The binder covered a surface of a UTRA domain-containing protein from Actinomycetes, made up of an exposed β-strand and the helices and loops beside it. The starting design was a 65-residue minibinder. All structures and effects described here were expected from computation rather than measured, and may not reflect real binding.

Target sequence: MAPRVRREPPPLTTGPDRLRLLRAGGSAVRPGERVEVLGAGLEPAPADVAEALGLAVGEPVVRRQRRYVDDEGVIALSTSWLPGEFAAGAPELLVPEPLPTMTFGLIEERTGRRAVRRRDAVAVRRVPDEAAPFLDVPPGTPVLAWTNHYWDQHGTVTEYATDLLGPDRDLTAEYDMP

Starting binder sequence: SIEAIIEVREDENGKFVVRMTEPDTDDDDDVDDPEERRLLKAAGFIVADTVKQEFEELKRERERR

The predicted pose of the binder on its target:
């Protein structure tokens, strides 16, 4: 059996992949793909998000949830949380429409806080009940999942995100061989 | 479950460095599947390489400004 990590990664599971696609084609998605913004707004931080962002529980955070789809179905479900303080300088974060750049690029443009460190945790996770309908799978379906953090040049977390990959998607990479 | 941890950061000289921790179980320690461990290690290398390349490109773009 082919390894689960050989599922093609959606290009939308990492911020750097989205930045490359945007520069290459002026779009955050590949040809034949589309993004559906499922929600965008301010919410009180739940405990896990507060911990991830270094904020108090209940402190306002931006939450943006997106689903990436192609002709074969759901590619990925992506959820991002940012400190609520960013809403004033980047009000686009609160609008349920695709952003013109990747989130960390917009934050850099509007605040000067640039992403200098990223940490990813990659694992097979079971899809939680609330996410399952958006992935078109039963709850508990095992999928490849990422959680990621971005830190700025001051050592402060500017974004925490989770990505759930559609269950039939390969993880792929391209390398130039000498 | 088994988890691969990858970190890309800018060091004091402005170079992006990558660190990957060997995939290991979280605190629940249910099953240590050697095949899943190998698969997640391979996934971690792919993610680490991709993230490093993109951060290096972001730095080059900043320097052009």
């Amino acid at each position: 059996m082919a390894p689960r990590v050989r599922r093609e990664p959606p290009p939308l599971t990492t911020g750097p992949d989205r930045l490359r696609l945007l520069r290459a084609g002026g779009s955050a998605v590949r040809p034949g793909e589309r993004v559906e913004v499922l929600g965008a707004g301010l919410e009180p931080a739940p405990a896990d998000v507060a911990e991830a962002l270094g904020l108090a529980v209940g402190e306002p955070v931006v939450r943006r949830q997106r689903r990436y789809v192609d002709d074969e179905g759901v590619i990925a479900l992506s959820t991002s949380w940012l400190p609520g303080e960013f809403a004033a300088g980047a009000p686009e974060l609160l609008v349920p429409e695709p952003l013109p750049t990747m989130t960390f690029g917009l934050i850099e443009e509007r605040t000067g806080r640039r992403a200098v460190r990223r940490r990813d945790a990659v694992a097979v996770r079971r899809v939680p009940d609330e996410a399952a309908p958006f992935l078109d799978v039963p709850p508990g379906t095992p999928v490849l999942a990422w959680t990621n953090h971005y830190w700025d040049q001051h050592g402060t977390v500017t974004e925490y995100a989770t990505d759930l990959l559609g269950p039939d998607r390969d993880l792929t990479a391209e390398y130039d061989m000498p | 479950s088994i988890e691969a941890i990858i970190e890309v950061r800018e060091d004091e000289n402005g170079k992006f460095v990558v660190r990957m921790t060997e995939p290991d179980t979280d605190d629940d320690d249910d099953v240590d599947d050697p095949e899943e461990r190998r698969l997640l290690k391979a996934a971690g290398f792919i993610v680490a390489d991709t993230v490093k390349q993109e951060f290096e490109e972001l730095k080059r773009e900043r320097e052009r400004r």

Each mutant was made from, and compared with, the current lead, initially the starting design.

For E36→F, the predicted binding verdict was unfavorable. Binder E36, in the helix, had rested against target V124, and the mutant could not be placed reliably on the target. Although phenylalanine can suit a valine neighbor, its rigid ring may have fitted less easily than the flexible glutamate.

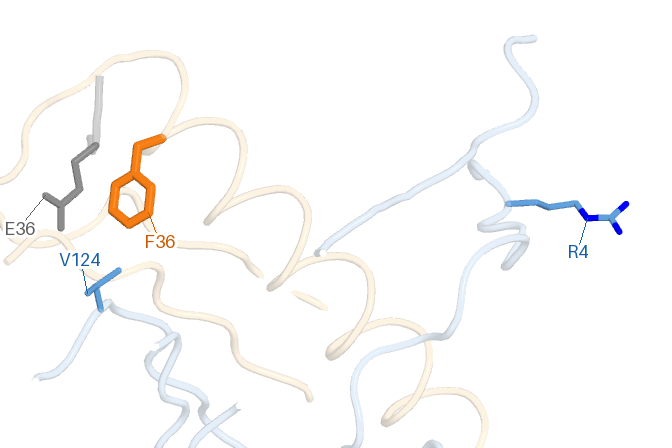
E36→F near target R4 and V124, with the old side chain in gray, the new one in orange and target residues in blue. Throughout, dashed lines are the polar contacts of just the one model drawn; some don't hold up in repeat predictions, and the text doesn't count them.

In predicted binding, the L40→E mutant was severely impaired. Binder L40, a turn further along the helix, had lain against target V122 and A123, and no dependable complex emerged without it. Covering a charged carboxylate with these nonpolar residues probably cost hydration with little in return.

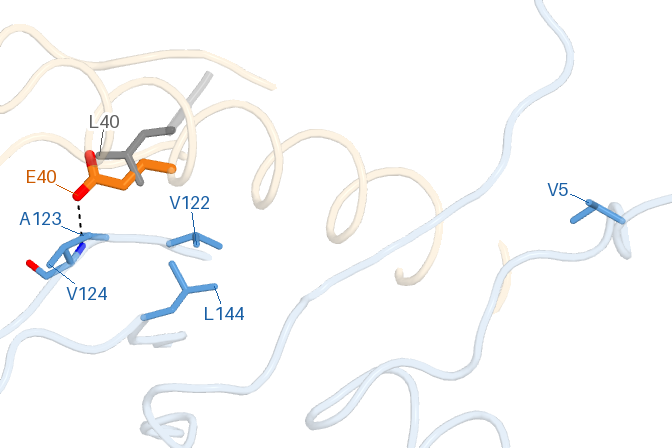
L40→E with target V122, A123, V124 and L144.

The combination of E3→D, E10→I and L58→N greatly weakened the modelled interaction and left the binding geometry uncertain. In the binder, loop residue E3 had formed a salt bridge with target R125, strand residue E10 another with target R114, and helix residue L58 had touched target L19 and F104. The mutations shortened one acid, removed another and made a hydrophobic contact polar, so any of them could have been responsible.

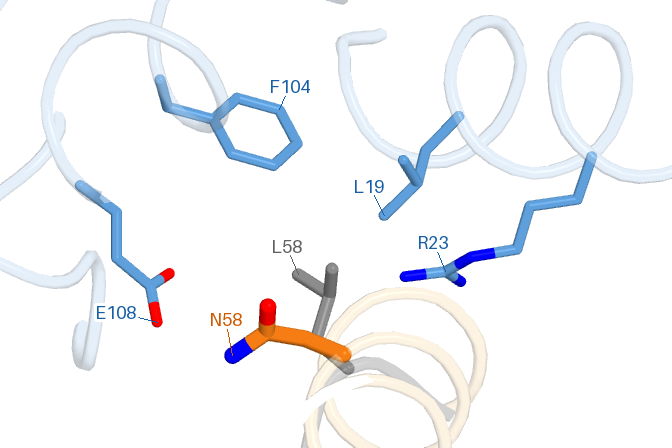
L58→N, laid onto the earlier design's pose, with target L19, R23, F104 and E108.

The R62→Y mutant was expected to bind much less tightly than the current lead. Late in the helix, binder R62 had formed a salt bridge with target E108 and a hydrogen bond to the backbone of target A115, despite lying near the like charge of target R114. The mutant had no well-defined placement, plausibly because tyrosine lacked the charge and geometry for those interactions.

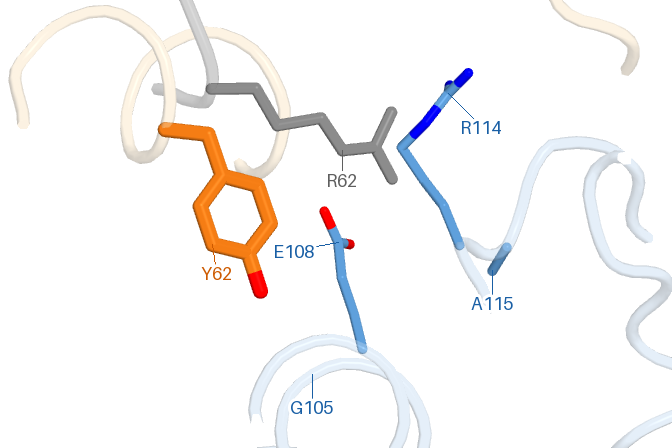
R62→Y with target G105, E108, R114 and A115.

The computed verdict on D26→G was unfavorable, and its docking was uncertain. Binder D26 sat in a loop with no persistent target contact, so the interface offered no explanation. Glycine may have loosened the binder's own structure.

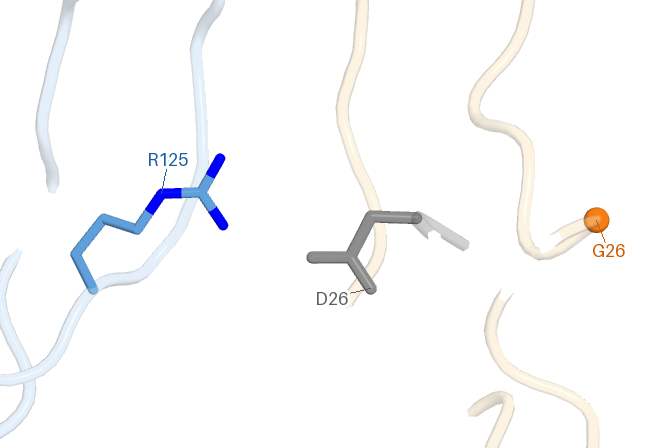
D26→G, laid onto the earlier design's pose, with target R125.

With R65→Y, predicted binding was improved. The binder's terminal arginine had formed a salt bridge with target E108, whereas tyrosine made no lasting contact, and binder F55 also lost touch with target V116. These losses did not explain the gain, but they suggested that this salt bridge was dispensable. The mutant became the current lead.

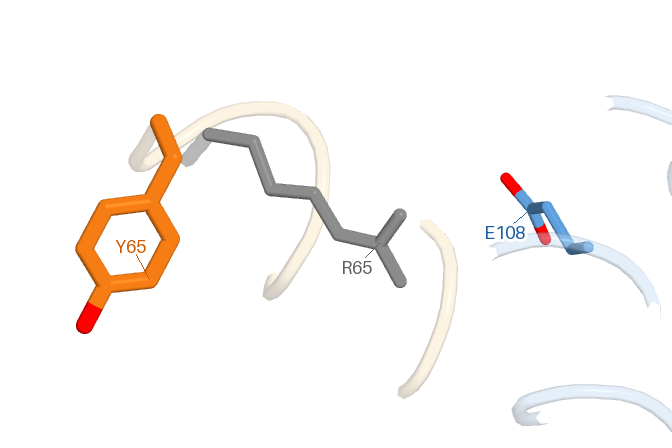
R65→Y with target E108.

V8→Y sharply weakened the predicted interaction. Binder V8 had paired its backbone with that of target R118, joining the two proteins' strands, and the mutant yielded no trustworthy complex. Tyrosine retains the same backbone groups, so the likely cause was indirect, such as a bulky ring disturbing the strand's position.

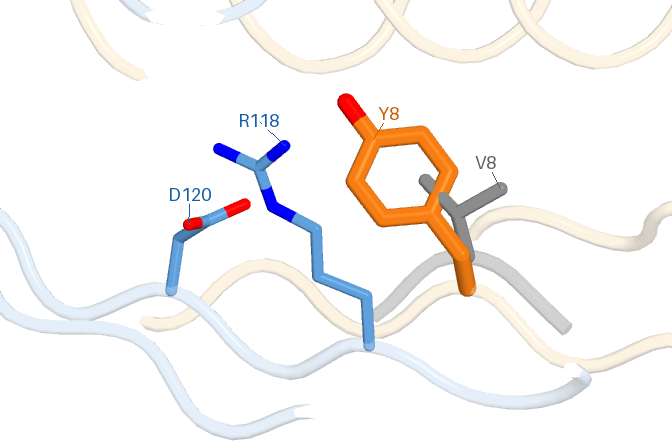
V8→Y with target R118 and D120.

A mutant carrying E10→I, T21→R and T50→S was expected to bind far less tightly than the current lead, and it could not be positioned with confidence. Binder T21, in the second strand, had no regular target contact, while T50, in the helix, had touched target P16 and L19. Serine lacked threonine's methyl group, and isoleucine could not replace the salt bridge from binder E10 to target R114. E10→I had now appeared in two strongly disfavored mutants, but neither isolated it.

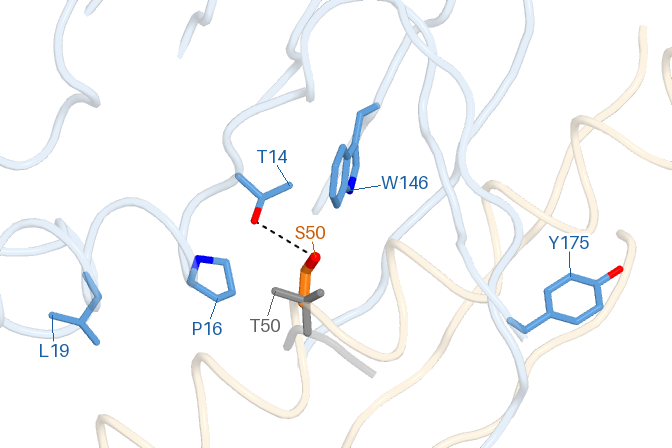
T50→S with target T14, P16, L19, W146 and Y175.

For V51→T, the modelled verdict was strongly unfavorable, with no reliable docking. Binder V51, in mid-helix, had lain against target R118, whose side chain has a nonpolar stem. Threonine is nearly the same shape as valine, which suggested that the hydroxyl was poorly accommodated here.

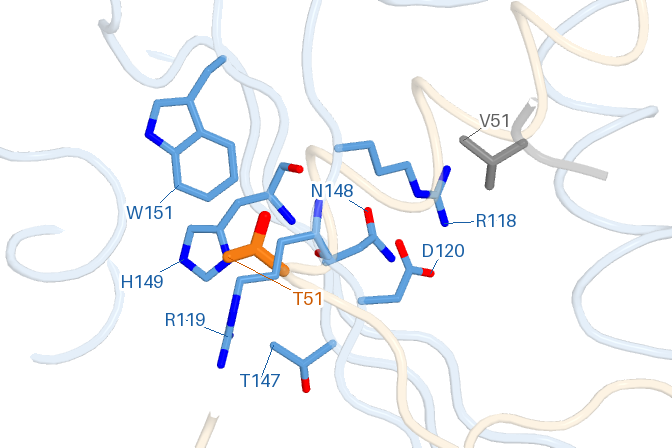
V51→T, laid onto the earlier design's pose, with target R118, D120 and neighboring residues.

In predicted binding, the mutant combining V47→I, Q53→R and Y65→Q was greatly improved. Binder V47 had touched target D120 in the current lead, and the larger isoleucine also reached target V122 and W146. Binder Q53, also in the helix, exchanged a hydrogen bond with target R20 for a nearby like charge, while position 65 remained without a stable contact. Fuller hydrophobic packing was a plausible explanation, but no mutation could be credited alone. All three were carried forward in the current lead.

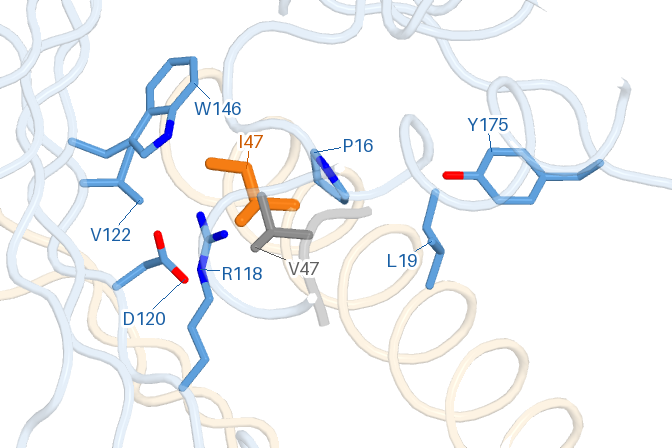
V47→I with target D120, V122, W146 and neighboring residues.

F55→Y greatly weakened the computed interaction. The ring of binder F55 had nestled among target A115, R117, R118 and Y150, and the mutant's placement was unresolved. Tyrosine adds only a hydroxyl, so this site probably lacked either room or a hydrogen-bonding partner for it.

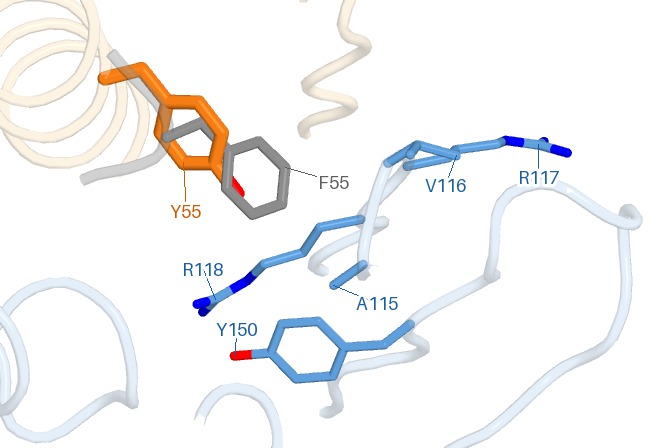
F55→Y with target A115, V116, R117, R118 and Y150.

The mutant with E3→K, E35→L and I47→L was expected to bind much less tightly than the current lead, and no credible arrangement was found. Lysine reversed the charge that had paired binder E3 with target R125, and leucine altered the branching that had fitted binder I47 against target D120, V122 and W146. Binder E35, in the helix, had no consistent target contact. The individual effects could not be separated.

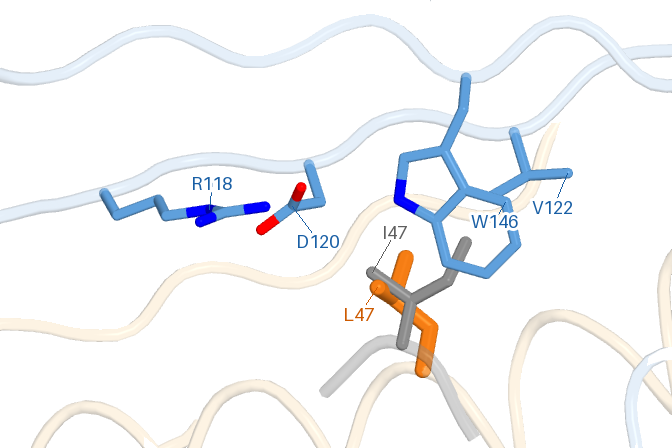
I47→L with target R118, D120, V122 and W146.

The predicted verdict on L40→F was strongly unfavorable, and the mutant could not be docked reliably. Phenylalanine kept this binder position nonpolar but put a larger ring where leucine had met target V122 and A123. Together with L40→E, this suggested that the site was selective for shape as well as hydrophobicity.

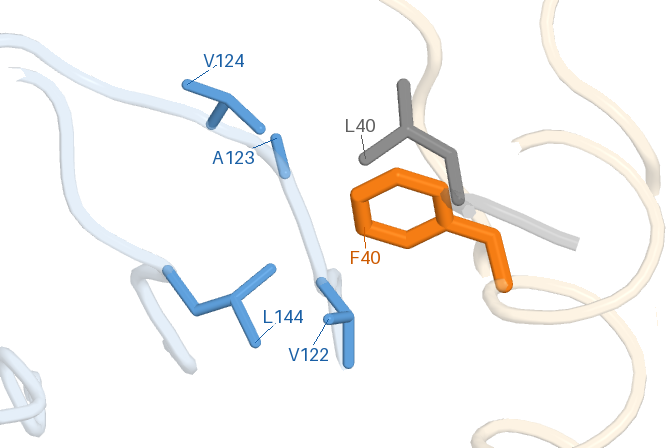
L40→F with target V122, A123, V124 and L144.

With E57→W, modelled binding was essentially unchanged. Binder E57, in the helix, had both touched target R23 and formed a salt bridge with it. Tryptophan kept only the touch, and binder E3 lost contact with target A123. An aromatic ring against arginine may have offset the missing charge pair, but the mutation was not retained.

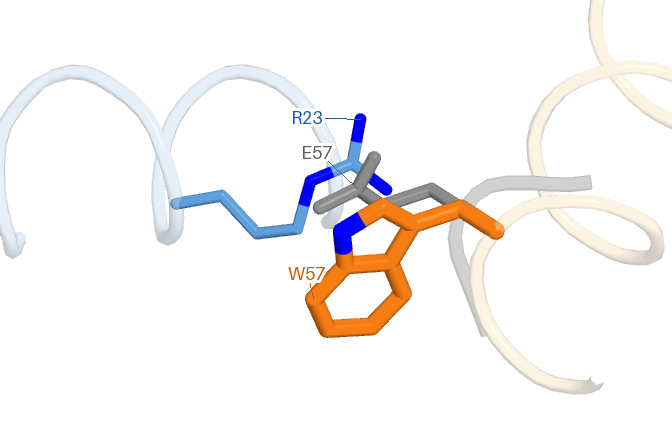
E57→W with target R23.

E7→N markedly weakened the predicted interaction, leaving no dependable complex. Binder E7, in the pairing strand, had lain along target R117 and formed a salt bridge with it. The shorter, neutral asparagine could not supply that charge, and its low preference for β-strands may have added to the loss.

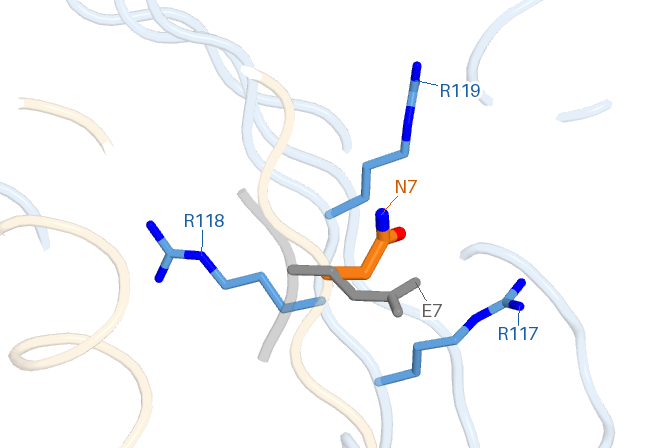
E7→N with target R117, R118 and R119.

The A4→I mutant was expected to bind more tightly than the current lead, and replaced it. Binder position 4 kept its backbone hydrogen bond with target V122. Elsewhere, binder E54 gained contact with target M102, while binder E57 stopped resting against target R23. Isoleucine added no contact of its own, so its β-branched side chain may instead have steadied the strand.

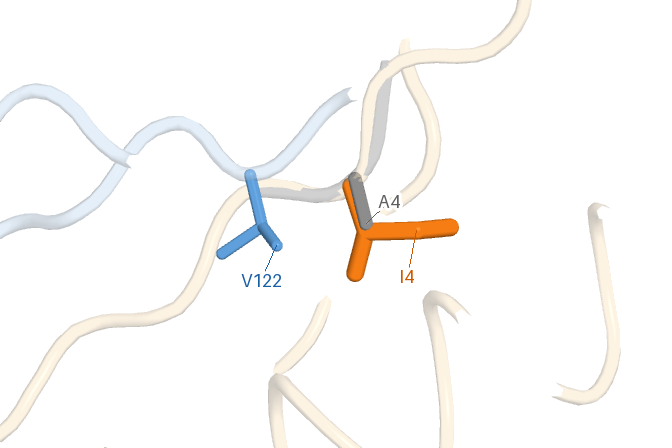
A4→I with target V122.

This last mutant was the best design overall. It differed from the start by A4→I, V47→I, Q53→R and R65→Q, and was predicted to bind much better, with a confidently modelled interface.

Final binder sequence: SIEIIIEVREDENGKFVVRMTEPDTDDDDDVDDPEERRLLKAAGFIIADTVKREFEELKRERERQ

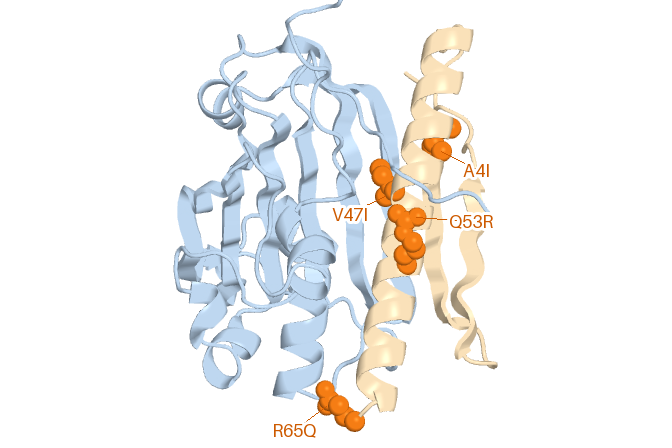
The final complex, with the target in pale blue, the binder in pale orange and side chains that differ from the start as orange spheres.

Overall, the predictions favored a binder strand that paired through the backbones of positions 4, 6, 8 and 10 with target V122, D120, R118 and V116. Isoleucine was preferred to alanine at position 4, and valine to tyrosine at 8. Binder E7 and R62 supplied favored charges opposite target R117 and E108. Binder E3 and E10 likewise paired with target R125 and R114, although they were changed only in combinations.

Along the binder helix, the predictions favored closely fitting nonpolar side chains: L40 against target V122 and A123, V51 against target R118, and F55 beside target Y150. With less direct evidence, they also supported I47 near target W146 and L58 near target F104. They disfavored added hydroxyls at binder positions 51 and 55, an acid at 40, aromatic rings at 8, 36, 40 and 62, and glycine at 26. The salt bridges from binder positions 57 and 65 appeared dispensable.